# Reading an antibody interface with Hfq, one set of mutations at a time

A histidine set among the charged side chains of a helix is the landmark of this site on Hfq, a bacterial RNA chaperone. The binder is an antibody Fv. Every structure and binding effect here comes from computation, with no experiment behind it.

Target sequence: MLKKAIETPEKNSLSDIETDFVNHAIEKSKELTIFLVNGIKLEGTIIAMGSNSFLLKRDDNIQLVYKHSISTILPLDSTNFID

Starting Fv: VH: EVQLVQSGAEVKKPGASVKVSCKASGYNIERYFTYWVRQAPGQGLEWIGEIFPSFGEWNFNEKFKSRATLTVDTSTSTAYLELSSLRSEDTAVYYCARTYVQFYWGQGTLVTVSS VL: DIQMTQSPSSLSASVGDRVTITCKASQNIKYNLAWFQQKPGKAPKGLIYSAGFLASGVPSRFSGSGSGTDFTLTISSLQPEDFATYYCQQSRSNPYTFGQGTKVEIK

Numbering runs sequentially along each chain. Each step mutates the parent sequence, meaning the best design so far, and is compared with it.

## Step 1: heavy-chain F52H/Y100M

The predicted effect of heavy-chain F52H/Y100M is to reduce binding. The mutations replace aromatic residues in CDR-H2 and CDR-H3 with a more polar ring and a flexible chain. Neither the start nor the variant docks convincingly, so contacts cannot explain the drop. The start remains the parent.

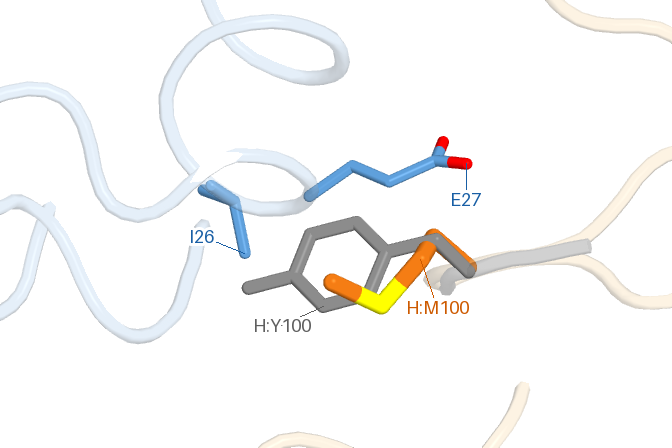
Heavy-chain Y100M near target Ile26 and Glu27, with the old side chain gray, the new one orange and target residues blue. These views use one predicted model apiece and draw its polar contacts as dashes; some don't hold up in repeat predictions, and the text doesn't count them.

## Step 2: light-chain F53V

Modelled binding improves under light-chain F53V. The Fv now settles into a credible pose, with the new CDR-L2 valine against target Ile47, a strand residue. A compact aliphatic group may fit there more easily than a phenyl ring, though there is no reliable earlier pose to compare. F53V is carried forward.

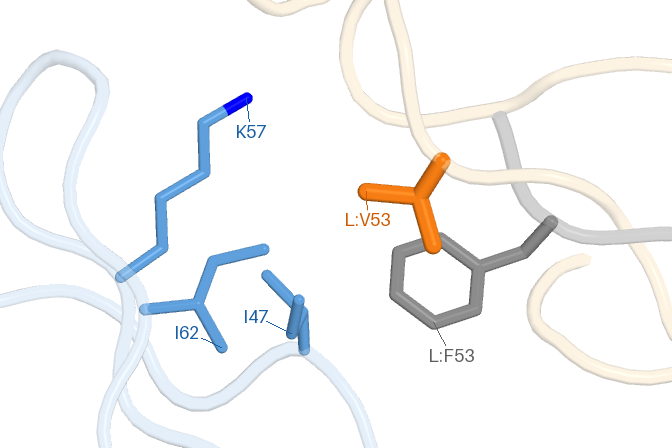
Light-chain F53V with target Ile47, Lys57 and Ile62.

## Step 3: heavy-chain W58M

Heavy-chain W58M is predicted to leave the Fv about as good a binder as the parent. The CDR-H2 tryptophan rests on target Leu2 and Lys4, while methionine finds no lasting partner. The pose moves, bringing heavy-chain Arg31 onto target Thr19 and taking light-chain Val53 off target Ile47. These changes may offset one another, and the parent stays.

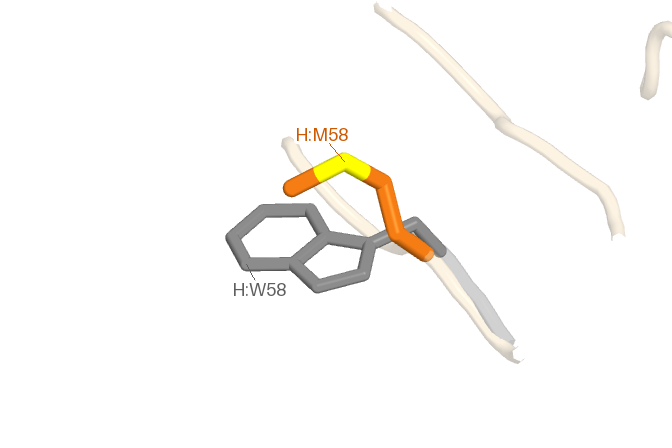
Heavy-chain W58M, with the old binder overlaid on the new pose and no target residue near enough to draw.

## Step 4: heavy-chain F33Y/P53D

What heavy-chain F33Y/P53D does to predicted binding is cut it sharply. Phe33 in CDR-H1 lies against His24, Glu27 and Lys28 of the target helix, while Pro53 in CDR-H2 only grazes target Lys4 and Ile6. The variant has no dependable pose. The added hydroxyl could crowd the helix, or losing proline could loosen the loop; this pair cannot tell us which.

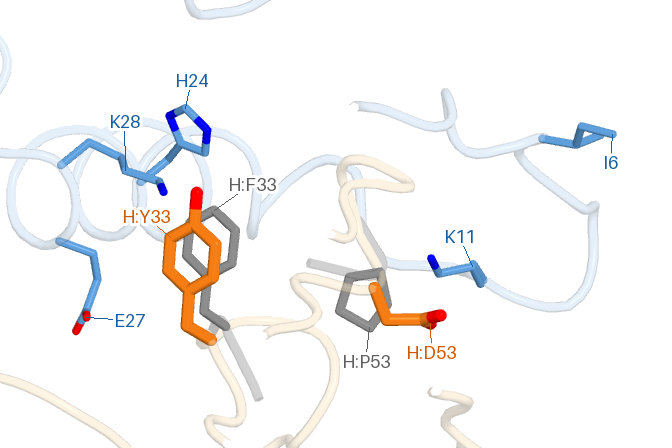
Heavy-chain F33Y/P53D with target Ile6, Lys11, His24, Glu27 and Lys28.

## Step 5: heavy-chain R31Q and light-chain Y96F

Computed binding is impaired under heavy-chain R31Q with light-chain Y96F. In the parent, the CDR-H1 arginine forms a salt bridge with target Asp20, packs on Asp16 and hydrogen-bonds to Ser15 and the Asn12 backbone. The CDR-L3 tyrosine hydrogen-bonds to target Lys28. With both the charge and the hydroxyl gone, docking becomes uncertain, and either loss could be responsible.

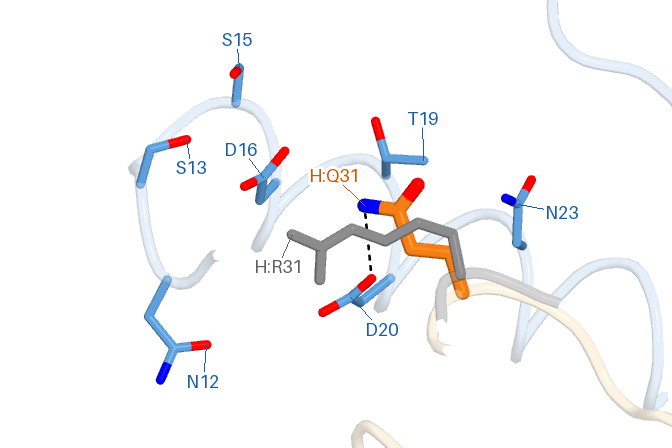
Heavy-chain R31Q with target residues including Asn12, Ser15, Asp16 and Asp20.

## Step 6: heavy-chain S54Q

Against the parent sequence, heavy-chain S54Q is predicted to make a much poorer binder. This CDR-H2 serine sits against target Asp20 and hydrogen-bonds to it. Glutamine can donate hydrogen bonds too, yet no reliable pose survives. The likely problem is length, since a short hydroxyl reaches the carboxylate where a longer amide would need more room.

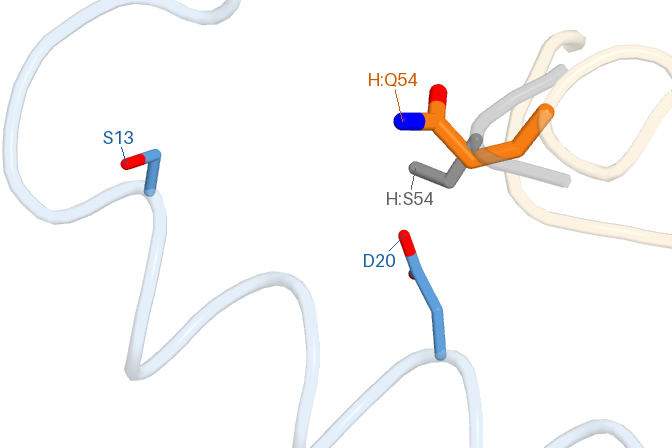
Heavy-chain S54Q with target Ser13 and Asp20.

## Step 7: heavy-chain F33H

The expected effect of heavy-chain F33H is a large loss of binding. Histidine keeps a flat ring at this CDR-H1 position, but a smaller and more polar one, and the model no longer places the Fv with confidence. Phenylalanine probably does better at covering target His24 and the hydrocarbon stems of Glu27 and Lys28. Charged residues can still offer a greasy surface.

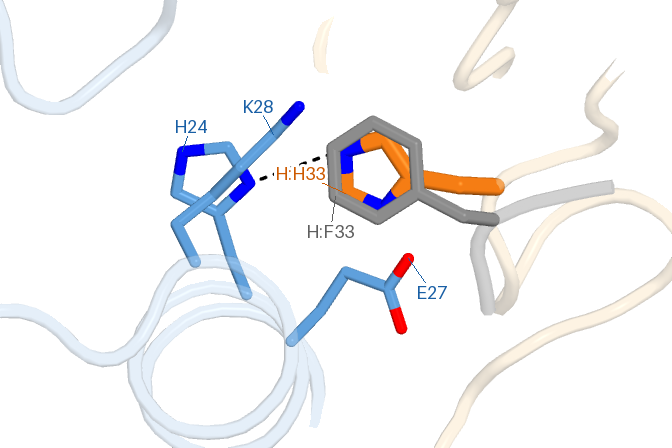
Heavy-chain F33H with target His24, Glu27 and Lys28.

## Step 8: heavy-chain E30T/T99G

Predicted binding is preserved under heavy-chain E30T/T99G. Glu30 in CDR-H1 only brushes target Thr8 and Asp20, and threonine holds no steady contact. Position 99 in CDR-H3 skims target Glu27 either way.

The pose shifts, so that the heavy-chain Phe33 backbone bonds to target Glu27 and heavy-chain Val101 meets target Ile26. Meanwhile, heavy-chain Tyr35 and Tyr100 release target Glu27, and heavy-chain Trp58 leaves target Lys4. It looks like an even trade, and the parent is kept.

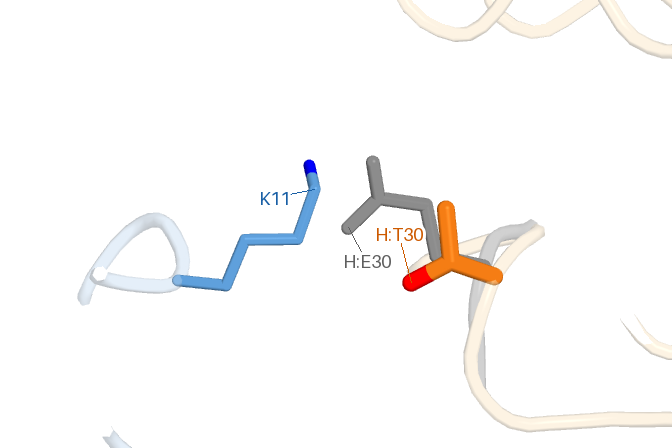
Heavy-chain E30T near target Lys11, with the old binder overlaid on the new pose.

## Step 9: heavy-chain Y32I/W58T and light-chain Y96D

Heavy-chain Y32I/W58T with light-chain Y96D is predicted to give a poorer binder. In the parent, heavy-chain Tyr32 packs on target Asn23, heavy-chain Trp58 covers target Leu2 and Lys4, and light-chain Tyr96 bonds to target Lys28. Aspartate might in principle pair with that lysine, but it is much shorter than tyrosine. The variant lacks a trustworthy pose, and no one mutation can be blamed.

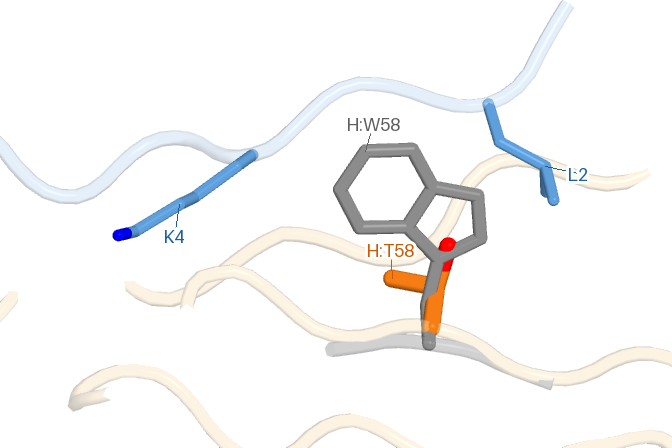
Heavy-chain W58T with target Leu2 and Lys4, the variant overlaid on the earlier pose.

## Step 10: light-chain Y31H

What light-chain Y31H does to modelled binding is essentially nothing. Histidine in CDR-L1 keeps the tyrosine's packing on target Lys57 and Asp59 but drops its hydrogen bond to Asp60. Heavy-chain Trp58 also loses target Lys4. A ring seems sufficient here, with the hydrogen bond adding little. The parent keeps its tyrosine.

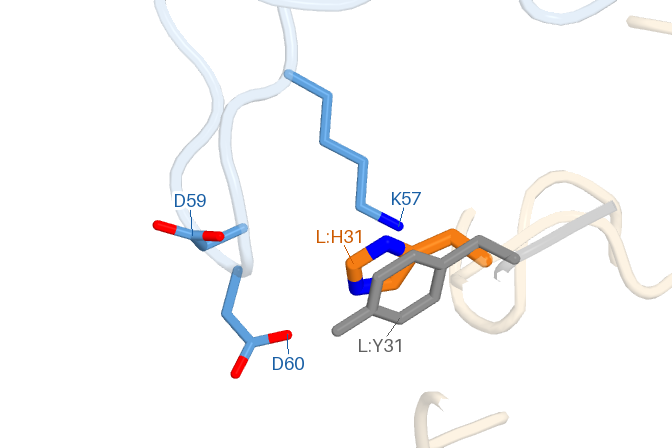
Light-chain Y31H with target Lys57, Asp59 and Asp60.

## Step 11: heavy-chain Y32D and light-chain N32F

Binding is predicted to suffer under heavy-chain Y32D with light-chain N32F. The first mutation trades the ring on target Asn23 for a negative charge near an already acidic helix. The second puts a bulky ring where the CDR-L1 asparagine lightly touches target Lys28 and Ser29. Repulsion or crowding could each explain why no convincing pose emerges.

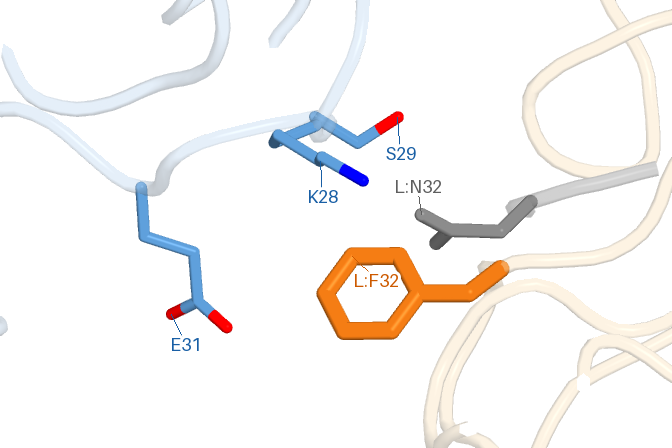
Light-chain N32F with target Lys28, Ser29 and Glu31.

## Step 12: heavy-chain W58I

Relative to the parent, heavy-chain W58I is expected to leave binding about unchanged. Like methionine earlier, isoleucine gives up the packing on target Leu2 and Lys4, and the pose moves. Taken together, these single mutations suggest that gripping the target's N-terminal tail contributes little. The parent is retained.

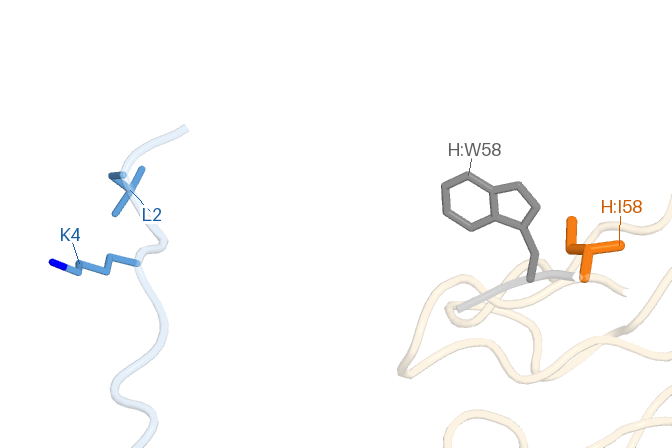
Heavy-chain W58I with target Leu2 and Lys4.

## Step 13: heavy-chain E30H/F33S and light-chain Y31E

Heavy-chain E30H/F33S with light-chain Y31E reduces predicted binding severely, and the pose becomes unreliable. Heavy-chain Glu30 has only glancing contacts to lose, but serine at 33 removes the ring from target His24, Glu27 and Lys28. The light-chain glutamate brings a like charge toward target Asp59 and Asp60. Step 7 makes F33S a suspect, though it is not isolated here.

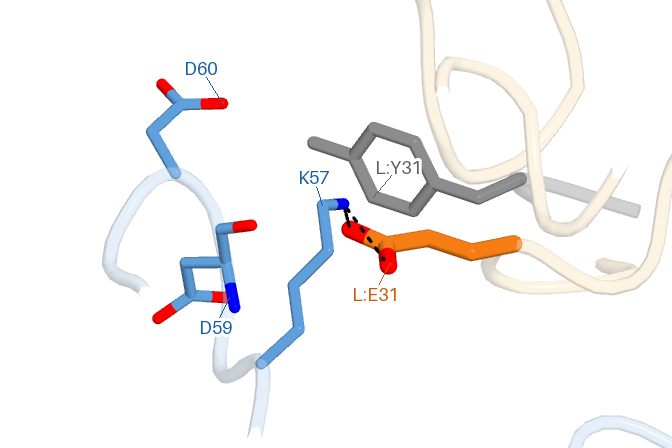
Light-chain Y31E with target Lys57, Asp59 and Asp60.

## Step 14: heavy-chain F33R

Computed binding is greatly impaired under heavy-chain F33R. Arginine might look like a partner for target Glu27, but it would also sit near target Lys28, and it lacks the phenyl ring's nonpolar face. No credible pose is found. As with histidine, the inference is that this patch favors hydrophobic cover over polar pairing.

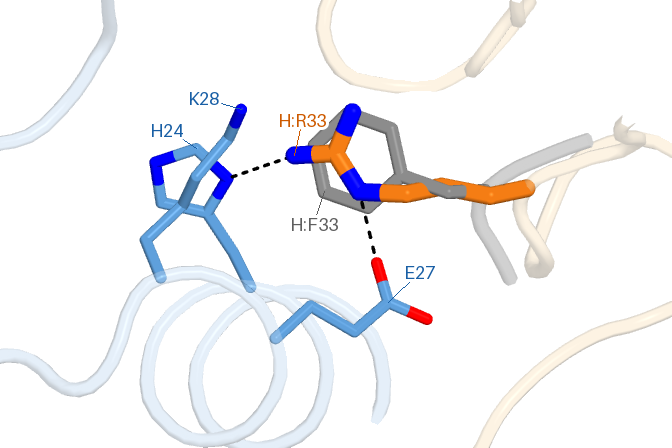
Heavy-chain F33R with target His24, Glu27 and Lys28.

## Step 15: heavy-chain F55Y

Against the parent sequence, heavy-chain F55Y is predicted to make a better binder. The CDR-H2 ring keeps its packing on target Asp20, His24 and Phe81, and the new hydroxyl hydrogen-bonds to the backbone of target Phe21. The pose adjusts and heavy-chain Trp58 leaves target Lys4. Adding a polar anchor while preserving the ring's contacts plausibly explains the gain. F55Y joins the parent.

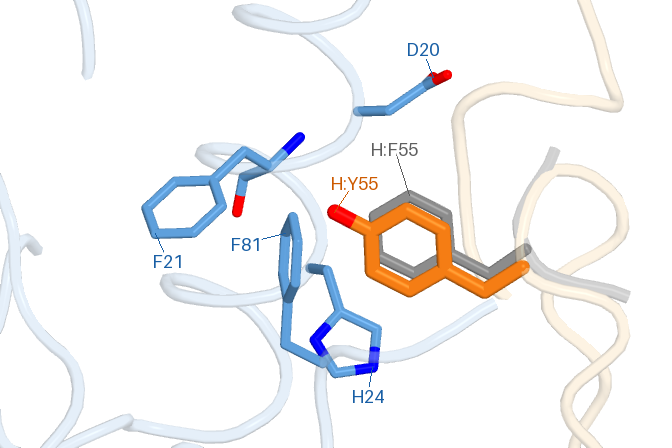
Heavy-chain F55Y with target Asp20, Phe21, His24 and Phe81.

## Step 16: heavy-chain R31L/E57Y and light-chain R92Y

The modelled effect of heavy-chain R31L/E57Y with light-chain R92Y is a steep fall in binding. Heavy-chain Arg31 now has salt bridges to target Asp16 and Asp20, which leucine cannot form. Heavy-chain Glu57 in CDR-H2 packs on and hydrogen-bonds to target His24, while light-chain Arg92 in CDR-L3 just grazes target Glu31. The variant does not dock reliably, perhaps because polar partners of the helix are lost, but the causes cannot be separated.

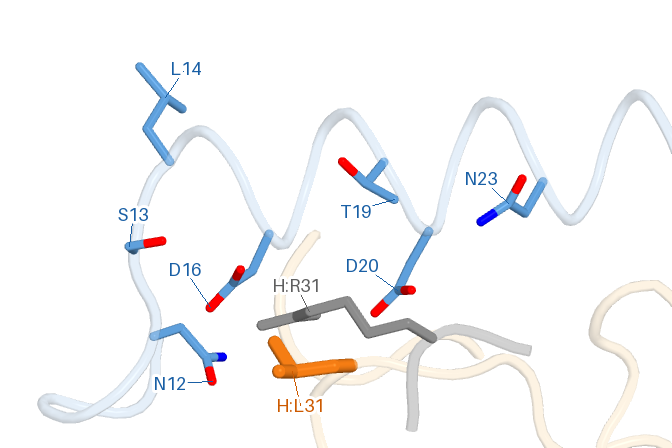
Heavy-chain R31L with target residues including Asp16, Thr19, Asp20 and Asn23.

## Step 17: heavy-chain R31S and light-chain G52S

Predicted binding improves under heavy-chain R31S with light-chain G52S. Heavy-chain Ser31 gives up the arginine's salt bridges but hydrogen-bonds to target Asp20 and keeps the backbone bond to target Asn23. In CDR-L2, the new serine lightly touches target Lys57, where glycine has no stable contact.

The pose shifts, and neither mutation can claim the gain alone. Still, the salt bridges appear dispensable, so lost charge need not be what hurts the glutamine and leucine variants. Both serines are carried forward.

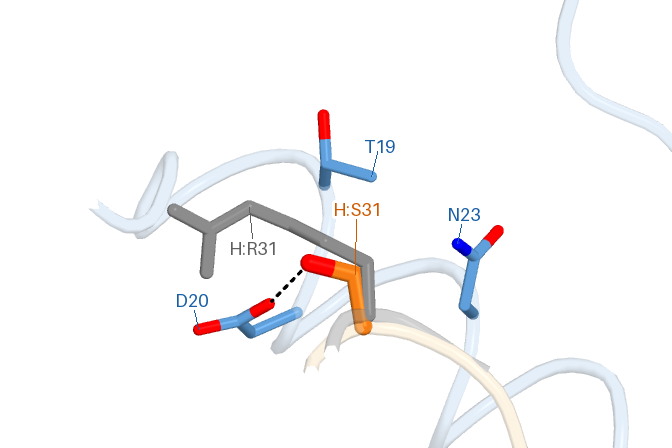
Heavy-chain R31S with target Thr19, Asp20 and Asn23, the old binder overlaid on the new pose.

## Step 18: heavy-chain Y100I and light-chain N32D/N94Y

Heavy-chain Y100I with light-chain N32D/N94Y is expected to give a better binder than the parent. In CDR-H3, tyrosine's packing on target Ile26 and Glu27 gives way to a hydrogen bond from the isoleucine backbone to Glu27. Light-chain Asp32 keeps the asparagine's bond to target Ser29. Light-chain Tyr94 in CDR-L3 reaches target Lys28 with a hydrogen bond, where asparagine has no steady partner.

Heavy-chain Trp58 regains target Lys4, while heavy-chain Val101 loses target Ala48. The new hydrogen bonds may account for the gain, but the credit belongs to the set, which is kept.

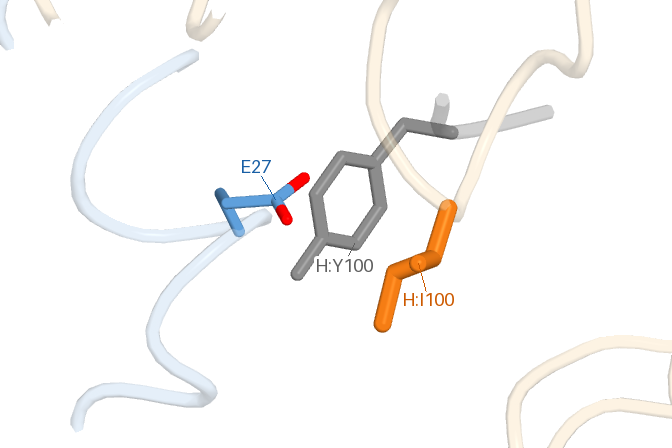
Heavy-chain Y100I with target Glu27, the old binder overlaid on the new pose.

## The resulting design

The best design overall carries heavy-chain R31S/F55Y/Y100I and light-chain N32D/G52S/F53V/N94Y. It is predicted to bind far better than the start, although confidence in its interface is only moderate.

Final Fv: VH: EVQLVQSGAEVKKPGASVKVSCKASGYNIESYFTYWVRQAPGQGLEWIGEIFPSYGEWNFNEKFKSRATLTVDTSTSTAYLELSSLRSEDTAVYYCARTIVQFYWGQGTLVTVSS VL: DIQMTQSPSSLSASVGDRVTITCKASQNIKYDLAWFQQKPGKAPKGLIYSASVLASGVPSRFSGSGSGTDFTLTISSLQPEDFATYYCQQSRSYPYTFGQGTKVEIK

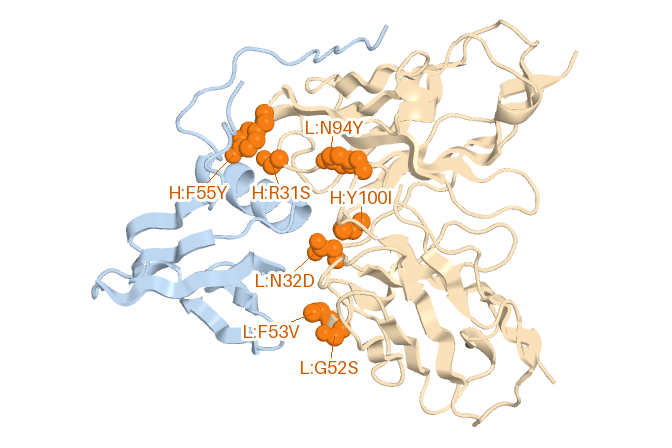
The whole final complex, with the target pale blue, the binder pale orange and side chains that differ from the start as orange spheres.

## What this target wants from a binder

The predictions favor a grip centered on the target helix from Asp20 to Lys28. The clearest preference is for phenylalanine at heavy-chain 33, covering target His24, Glu27 and Lys28. Around target Asp20, they favor short hydrogen-bonding side chains, namely serine at heavy-chain 54 and, less certainly, at 31. Tyrosine at heavy-chain 55 combines packing with a backbone hydrogen bond. Heavy-chain Tyr32, Phe52 and Glu57 also contact the helix, though none is mutated alone.

On the light chain, the favored design offers Tyr94 and Tyr96 to target Lys28, which also forms a salt bridge with heavy-chain Glu50. Light-chain 31 accepts either tyrosine or histidine against target Lys57 and Asp59. Valine is preferred to phenylalanine at light-chain 53, although light-chain Tyr49 is the residue holding target Ile47 in the final model.

The models argue against polar or charged replacements at heavy-chain 33, a long side chain at heavy-chain 54, and stripping several helix contacts at once. Heavy-chain 30, 58 and 99 look tolerant, with little predicted to be gained from the replacements tried there.